The binder covered a surface of an HTH hxlR-type domain-containing protein from Hyphomicrobiales, formed by one face of a helix, a loop bearing proline and arginines, and the adjacent strands. The binder was an antibody Fv.

Target: MIWEARRQYARMRKWLPAGKEGKVHRPTENGFATAIKMVSGKWKLDIICELGASPRRFGRLRQSIPAISEKMLTQQLRELEADGLVNRKVHPGSPAKVVYSLTESGSTLCAGAEGLCRWGEQFRCSGQPA

Starting design: VH: QVQLQESGPGLVKPSETLSLTCTVSGFSINNGFWHWVRQAPGKGLEWLGVINPFGVTRYNTPFTSRLTISVDTSKNQFSLKLSSVTAADTAVYYCARRVDYALDHWGQGTLVTVSS VL: EIVLTQSPDFQSVTPKEKVTITCRASQSIEYFLHWYQQKPDQSPKLLIKHVSELESGIPSRFSGSGSGTDFTLTINSLEAEDAATYYCQQLYTRLLTFGQGTKLEIK

Computed backbone of the complex, before any changes:
């Protein structure tokens, strides 16, 4: 994966002038690089997919991703919120409820991830799509 | 600003395929989730399905075997095909955009009558 | 599948009265419930998102409340133009559903 990404990066660098390695090593607004950066956290795609299925409170979201620690989920959600992919809403009540959901950008990203998942299923399992 | 317009034949014979297109203007189809909803005369709203610009669809359970929704990004359109229609499929068909888990923009609707 | 059940199916109402319409979900959808107005021969129009958030241009006589499974749409001083059918809708999971509708007529 990283090795393959480095090969593709090397191909792009080949057409750039020599001595501008800083520009090549900091790819400008390449859509692929931007997408990879936004989902590069270990659990970010799992979180996005779970929230794509339904909005969730923290505890239910953590139960849906059993291997994630509470600290890691908190940090990943903070990063997703900062990137504009996840909404965190506090609703009045006794007690107040905090619910996480996808933004419009998060929903679009989730849709793209589902497409990649469908593509990957074709190579993982011998079954054909129905 | 955002406008949706359904188009297609208003009369379809039983057992044939109902085919409709929704043309989207004022918004890129690549950035939205696009729904089809229908309403039989005198009846309530019935959700049919949704598609994103990546071709991922979800259909309401009764329609999974007959319904195909597709997108044409170059024309900024999405389409509906409903196969093996009967008189029960006579309805006004709406296309709609989803924002924040709700349908905020709707087409004007087009009546499709299934009749011999 | 999440079933939404509206009450009443039909109501004949007098102008200036307060009108309430209820929507009950078969399981909790927290506050992810939305309301639509459909006048005769028109497309549905989104009124309220997330229980109580009025859409731009919607008169303040409309309000919404509730959470979990029980939701209410209120019209605090009915106008003649409010004669329409009202639908609740959810997309808490990936399968969108509507309530069966509540028709309001003016006496």
């Amino acid at each position: 994966m990283i090795w393959e990404a480095r090969r593709q990066y090397a191909r792009m660098r080949k057409w750039l002038p020599a001595g501008k390695e800083g520009k090549v090593h900091r790819p400008t607004e390449n859509g692929f690089a931007t997408a990879i950066k936004m989902v590069s956290g270990k659990w970010k795609l799992d979180i996005i997919c779970e929230l794509g299925a339904s909005p969730r409170r923290f505890g239910r979201l953590r139960q849906s991703i059993p291997a994630i620690s509470e600290k890691m989920l908190t940090q990943q959600l903070r990063e997703l919120e900062a990137d504009g992919l996840v909404n965190r809403k506090v609703h009045p009540g006794s007690p107040a409820k905090v619910v996480y959901s996808l933004t419009e950008s998060g929903s679009t990203l989730c849709a793209g991830a589902e497409g990649l998942c469908r593509w990957g299923e074709q190579f993982r399992c011998s079954g054909q799509p129905a | 600003q955002v406008q949706l317009q359904e188009s297609g034949p208003g009369l379809v014979k039983p057992s044939e395929t109902l085919s409709l297109t929704c043309t989207v203007s004022g918004f890129s189809i690549n950035n939205g989730f696009w729904h089809w909803v229908r309403q039989a005369p005198g009846k309530g709203l019935e959700w049919l399905g949704v598609i994103n610009p990546f071709g991922v669809t979800r259909y309401n359970t009764p329609f999974t075997s007959r319904l195909t929704i597709s997108v044409d990004t170059s024309k900024n359109q999405f389409s509906l095909k409903l196969s093996s229609v009967t008189a029960a499929d006579t309805a006004v068909y709406y296309c709609a955009r989803r924002v924040d888990y709700a349908l905020d923009h709707w087409g004007q609707g087009t009546l499709v009558t299934v009749s011999s | 599948e999440i079933v939404l059940t509206q009450s009443p199916d039909f109501q004949s109402v007098t102008p200036k009265e307060k009108v309430t319409i209820t929507c009950r979900a078969s399981q909790s959808i927290e506050y992810f419930l939305h309301w639509y107005q459909q006048k005769p021969d028109q497309s549905p129009k989104l009124l309220i998102k997330h229980v109580s958030e009025l859409e731009s241009g919607i008169p303040s006589r409309f309000s919404g409340s509730g959470s979990g499974t029980d939701f209410t749409l209120t019209i605090n001083s009915l106008e003649a133009e409010d004669a329409a059918t009202y639908y609740c809708q959810q997309l808490y999971t990936r399968l969108l559903t509507f309530g069966q509708g509540t028709k309001l007529e003016i006496k």

All structures were predicted, and the outcomes came from scoring their interfaces, with nothing measured. Heavy- and light-chain residues are prefixed H: and L:, target residues have no prefix, and numbering is sequential along each chain.

Initially, H:F33 and H:F54 lay on the helix around A111, while H:Y101 and the light chain covered P55 and the strands. Each trial modified the template, meaning the best design so far.

## Trial 1

H:F54Q, L:E30I and L:Y92Q were combined. H:F54 had rested on A111 and G112, L:E30 had grazed R57 and V99, and L:Y92 had lain against P55, hydrogen-bonding to its backbone. Computed binding fell sharply, and no reliable pose emerged. Losing aromatic surface at both helix and loop was a plausible cause, although the changes were not separated.

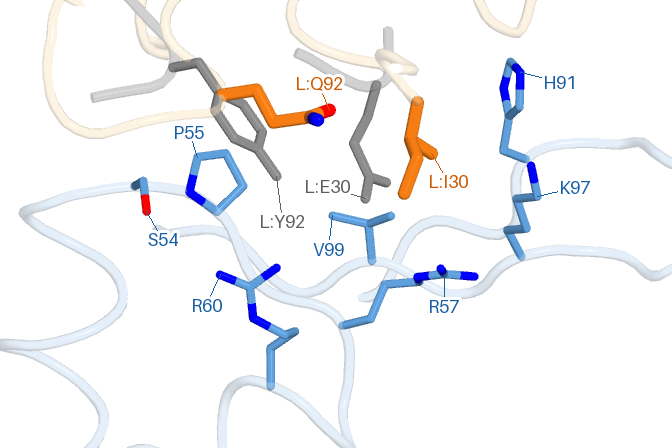
L:E30I and L:Y92Q near P55, R57 and V99, with old side chains gray, new ones orange and target residues blue. The close-ups each come from a single predicted structure, whose polar contacts are dashed; the description keeps to bonds found in a majority of the models.

## Trial 2

H:V56Y enlarged a CDR-H2 valine that lightly touched A111, E114 and R118. The variant was predicted to bind worse and was set aside. Its placement was uncertain, but tyrosine may have been too bulky beside the helix.

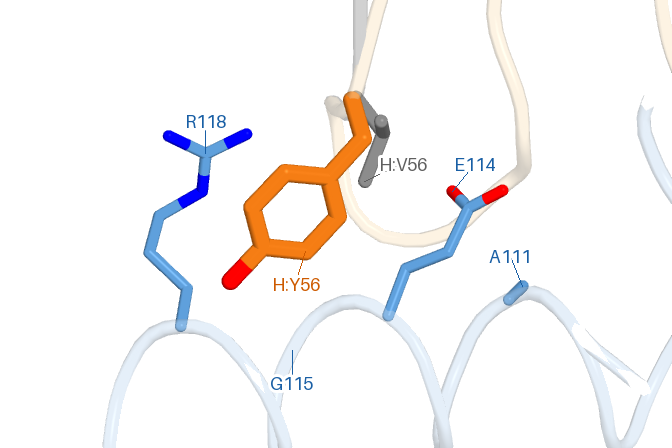
H:V56Y beside A111, E114, G115 and R118.

## Trial 3

This trial joined H:N31Q, H:F54W and L:Y31D. H:N31 had brushed T108, H:F54 had covered A111 and G112, and L:Y31 had leaned on H91 and V99. The modelled interface deteriorated greatly, leaving no dependable pose. Tryptophan may have crowded the helix, or aspartate may have poorly replaced a ring on the strands.

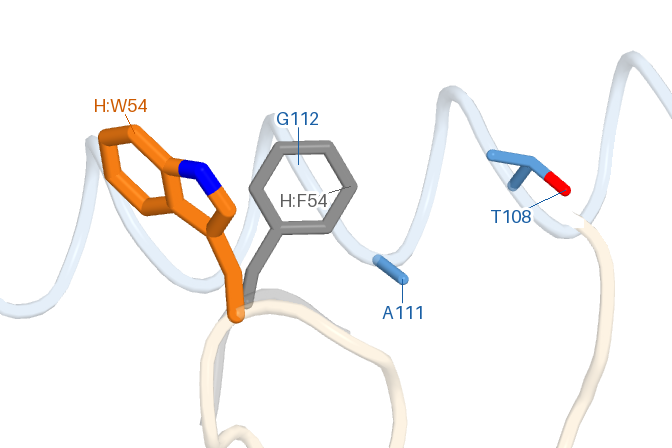
H:F54W overlaid on the template's pose, with T108, A111 and G112.

## Trial 4

H:N31Q returned alongside H:F33Y and H:G55Q. H:N31 had only skimmed T108, H:F33 had sat against S107, T108 and A111, and H:G55 had lacked a steady contact. The combination was predicted to bind better and became the template.

The pose shifted. H:Y33 and H:N52 hydrogen-bonded to E114 and the A111 backbone, the H:Q55 backbone bonded to R118, and H:Q31 still skimmed T108. H:Y101 gained a bond to the L51 backbone, while H:D100 lost both its backbone bond to E104 and its like-charge proximity to that residue. Better polar pairing along the helix probably contributed, but this trial singled out no change.

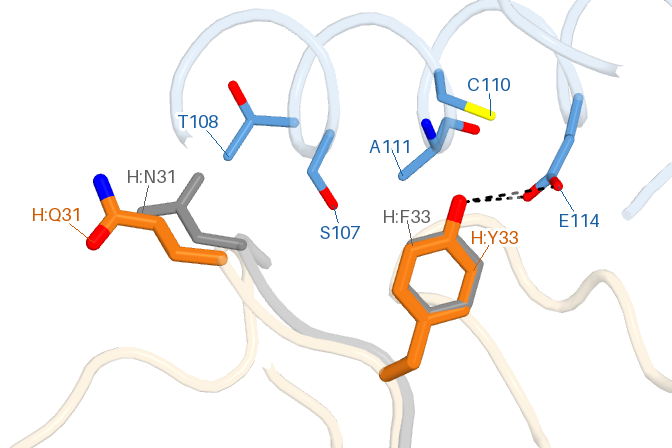
H:F33Y and H:N31Q near T108, A111 and E114, with the earlier binder overlaid on the variant's pose.

## Trial 5

The light chain received L:F32G, L:L91S and L:R94K. L:F32 had contacted P55 and V99, L:L91 had grazed A53 and S54, and L:R94 had rested on A53 while forming a salt bridge with E50. Computed binding stayed about level, so the template was retained.

L:G32 and L:S91 made only faint contacts, and L:K94 paired with E114, which H:Y33 released as it engaged S107. The ring of L:F32 appeared dispensable here, though gains and losses may have cancelled.

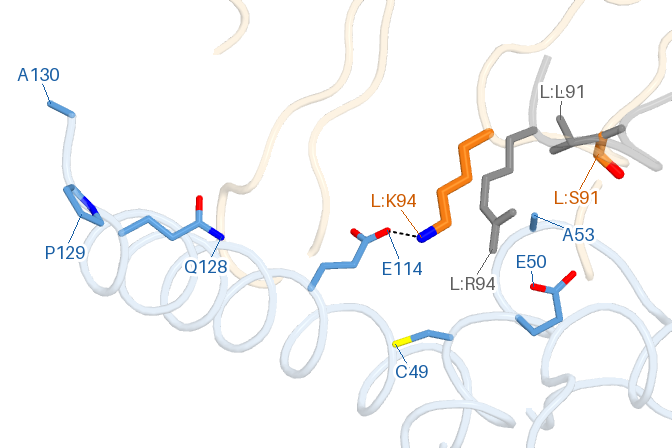
L:R94K and L:L91S with E50, A53 and E114.

## Trial 6

L:F32D alone replaced the ring lying on P55 and V99. It was predicted to diminish binding severely, and the complex could not be modelled with confidence. Because glycine had been tolerated in trial 5, a negative charge beside these nonpolar residues was a likelier cause than loss of the ring.

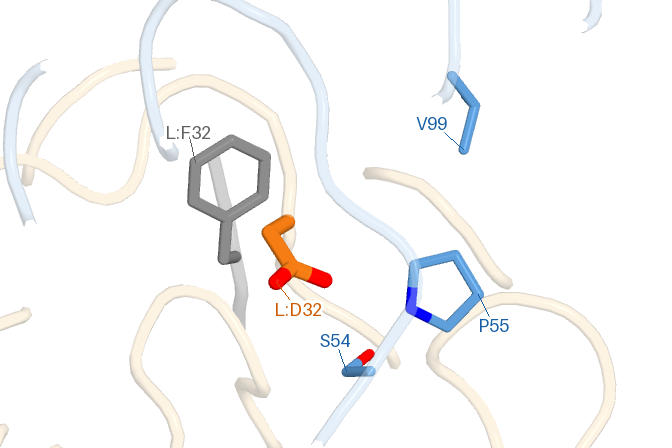
L:F32D beside S54, P55 and V99.

## Trial 7

H:Q31N restored the starting residue where glutamine had lightly touched T108. Computed binding went down, and glutamine stayed. Asparagine made the same marginal contact, so the contacts did not explain the difference, but the reversal suggested that H:N31Q had contributed in trial 4.

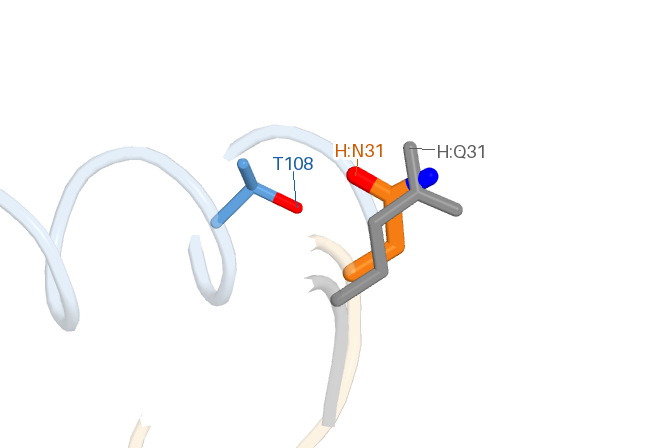
H:Q31N next to T108.

## Trial 8

H:R58W, L:F32Y and L:L91I were made together. H:R58 had brushed P129 and A130, L:F32 had covered P55 and V99, and L:L91 had skirted A53 and S54. The variant was predicted to bind about as well as the template and was not adopted.

H:W58 lay against E114, L:Y32 hydrogen-bonded to the P55 backbone, and the L:I91 backbone bonded to S54. Meanwhile, L:R94 exchanged E50 for E114, and light-chain packing against R57 and H91 was lost, possibly offsetting the additions.

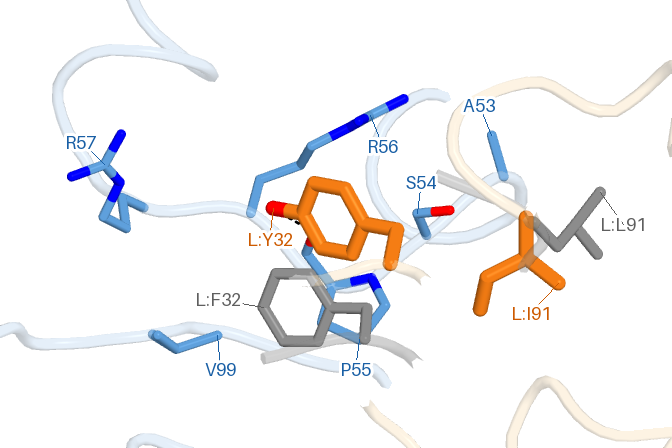
L:F32Y and L:L91I with A53, S54, P55 and V99.

## Trial 9

The changes were H:V56T, H:Y101F and L:R94N. H:V56 had contacted E114 and R118, and L:R94 had paired with E50. H:Y101, in CDR-H3, had nestled among A53, S54, P55 and S101, hydrogen-bonding to the backbones of L51 and L102. The variant was predicted to bind far worse and had no trustworthy pose. Removal of the tyrosine hydroxyl or the salt bridge could have been responsible, but neither was isolated.

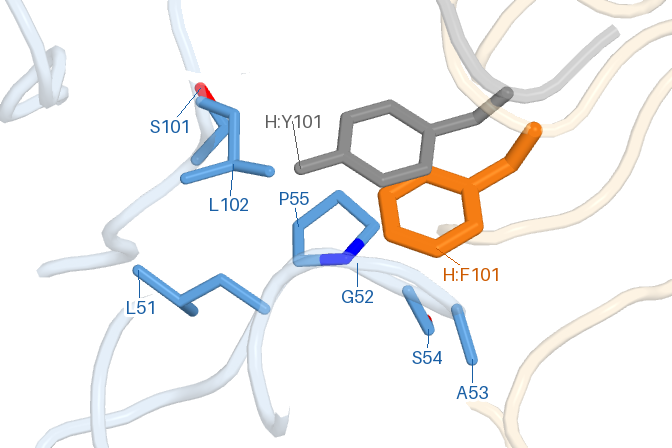
H:Y101F overlaid on the template's pose, among L51, P55, S101 and L102.

## Trial 10

H:Q31R put a positive charge where glutamine had grazed T108. The modelled interface improved, and the change was carried forward. H:R31 formed a salt bridge with E104. Elsewhere, L:Y31 traded contact with H91 for a hydrogen bond to K97, and L:Y92 settled against R56. Arginine probably supplied the reach and charge to engage E104, which neither amide had done.

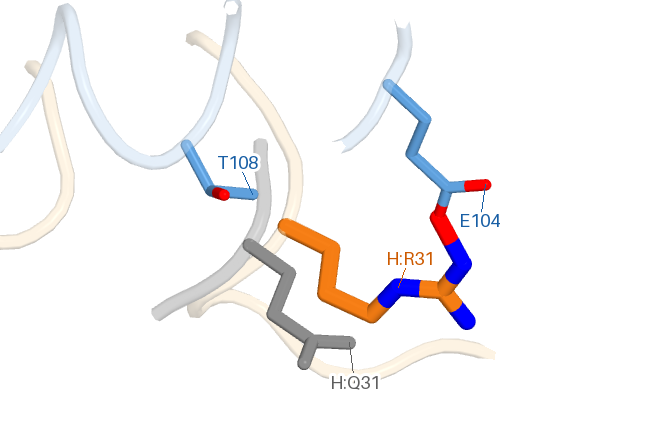
H:Q31R with E104 and T108.

## Trial 11

H:R58V shortened an arginine that had no persistent target contact in this template. Computed binding dropped steeply. Valine made no steady contact either, yet L:Y31 lost its bond to K97 and L:Y92 its packing against R56 and R60. Local contacts offered no explanation. Since tryptophan had been tolerated in trial 8, a large side chain here may have supported the binding loops indirectly.

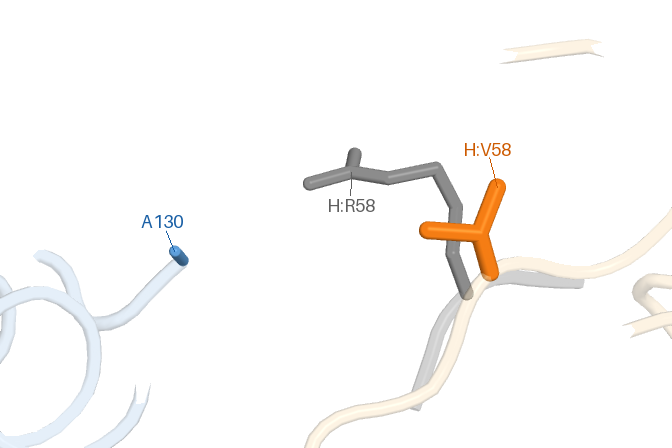
H:R58V with A130.

## Trial 12

H:F54W and L:R94L were combined with H:R58V. H:F54 had rested on A111 and G112 with its backbone bonded to R118, L:R94 had engaged E50 and the C49 backbone, and H:R58 had lacked a stable target partner. The modelled interface deteriorated heavily, with no credible pose. H:R58V alone had already caused a large decline, so the effects of the other changes remained unresolved.

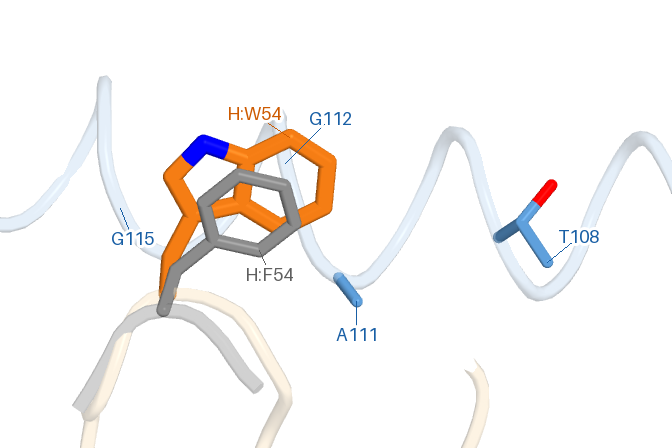
H:F54W overlaid on the template's pose, near A111, G112 and G115.

## Trial 13

L:F32G, now by itself, removed the ring contacting P55 and V99. It was predicted to boost binding and entered the template.

Glycine scarcely reached S54, but L:E30 gained a hydrogen bond to the R57 backbone and L:Y31 settled onto H91 and V99. The bond from L:Y31 to K97 and the salt bridge from L:R94 to E50 were lost. Removing bulk without adding charge may have let CDR-L1 fit more closely. In trial 5, the accompanying changes or the different template may have masked this benefit.

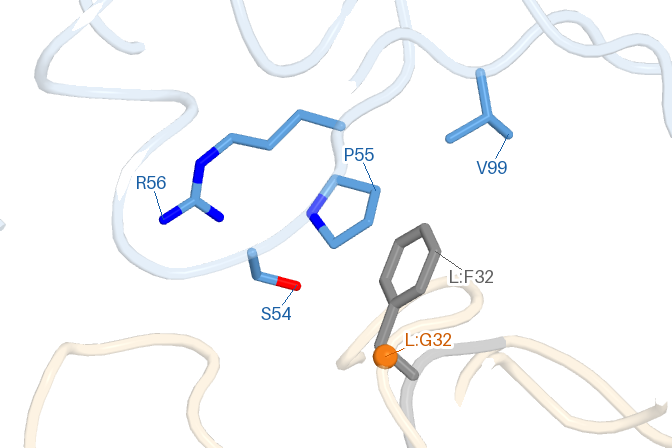
L:F32G beside S54, P55, R56 and V99.

## Trial 14

H:Y101N replaced the tyrosine that lay among L51, A53, S54, P55 and S101 and bonded to the L51 and L102 backbones. A large fall in computed binding followed. Asparagine made only a hydrogen bond to the A53 backbone, and was apparently too short to fill the site between loop and strand.

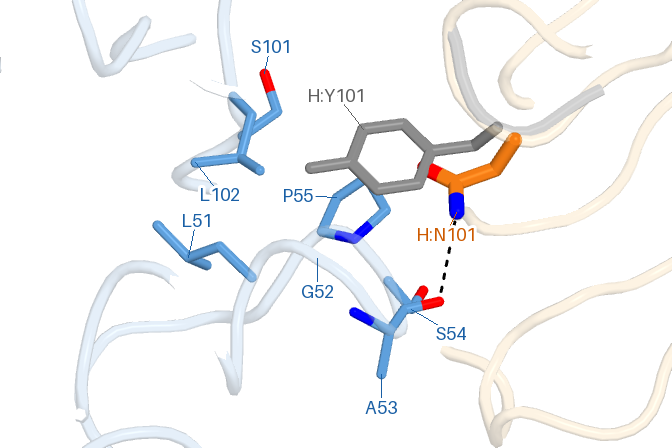
H:Y101N among L51, A53, P55, S101 and L102.

## Trial 15

H:F54L substituted an aliphatic side chain for the ring over A111 and G112. It was predicted to diminish binding greatly. Leucine kept contact with A111 but not G112, and H:Y33 lost E114 while engaging S107. A flat ring probably suited the shallow surface left by alanine and glycine better than a branched side chain did.

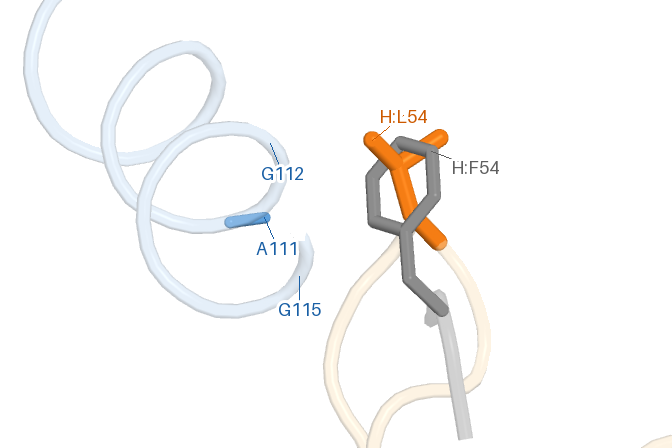
H:F54L against A111, G112 and G115.

## The resulting design and the target's preferences

The best design was the template from trial 13. It carried H:N31R, H:F33Y, H:G55Q and L:F32G and was predicted to bind far better than the start.

Final design: VH: QVQLQESGPGLVKPSETLSLTCTVSGFSINRGYWHWVRQAPGKGLEWLGVINPFQVTRYNTPFTSRLTISVDTSKNQFSLKLSSVTAADTAVYYCARRVDYALDHWGQGTLVTVSS VL: EIVLTQSPDFQSVTPKEKVTITCRASQSIEYGLHWYQQKPDQSPKLLIKHVSELESGIPSRFSGSGSGTDFTLTINSLEAEDAATYYCQQLYTRLLTFGQGTKLEIK

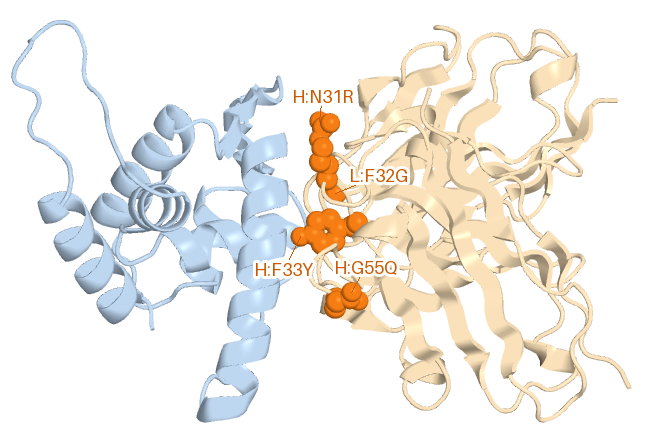
The whole final complex, with the target pale blue, the binder pale orange and side chains differing from the start as orange spheres.

Along the helix, the predictions favored arginine at H:31 to pair with E104, phenylalanine at H:54 over A111 and G112, and a compact valine at H:56. Hydrogen-bond donors at H:33 and H:52 engaged E114 and the A111 backbone, although H:Y33 and the accompanying H:Q55 were never tested separately. Between loop and strand, the models favored tyrosine at H:101, which combined ring packing with hydrogen bonds to the target backbone.

In the light chain, the favored arrangement placed L:Y31 on the strands and L:E30 and L:Y92 against R56 and R60, with glycine at L:32 apparently making room. The predictions argued against aspartate at L:32, a bulky ring at H:56, smaller nonaromatic residues at H:54 or H:101, and shortening H:R58 to valine, even though that arginine had no steady contact with the target.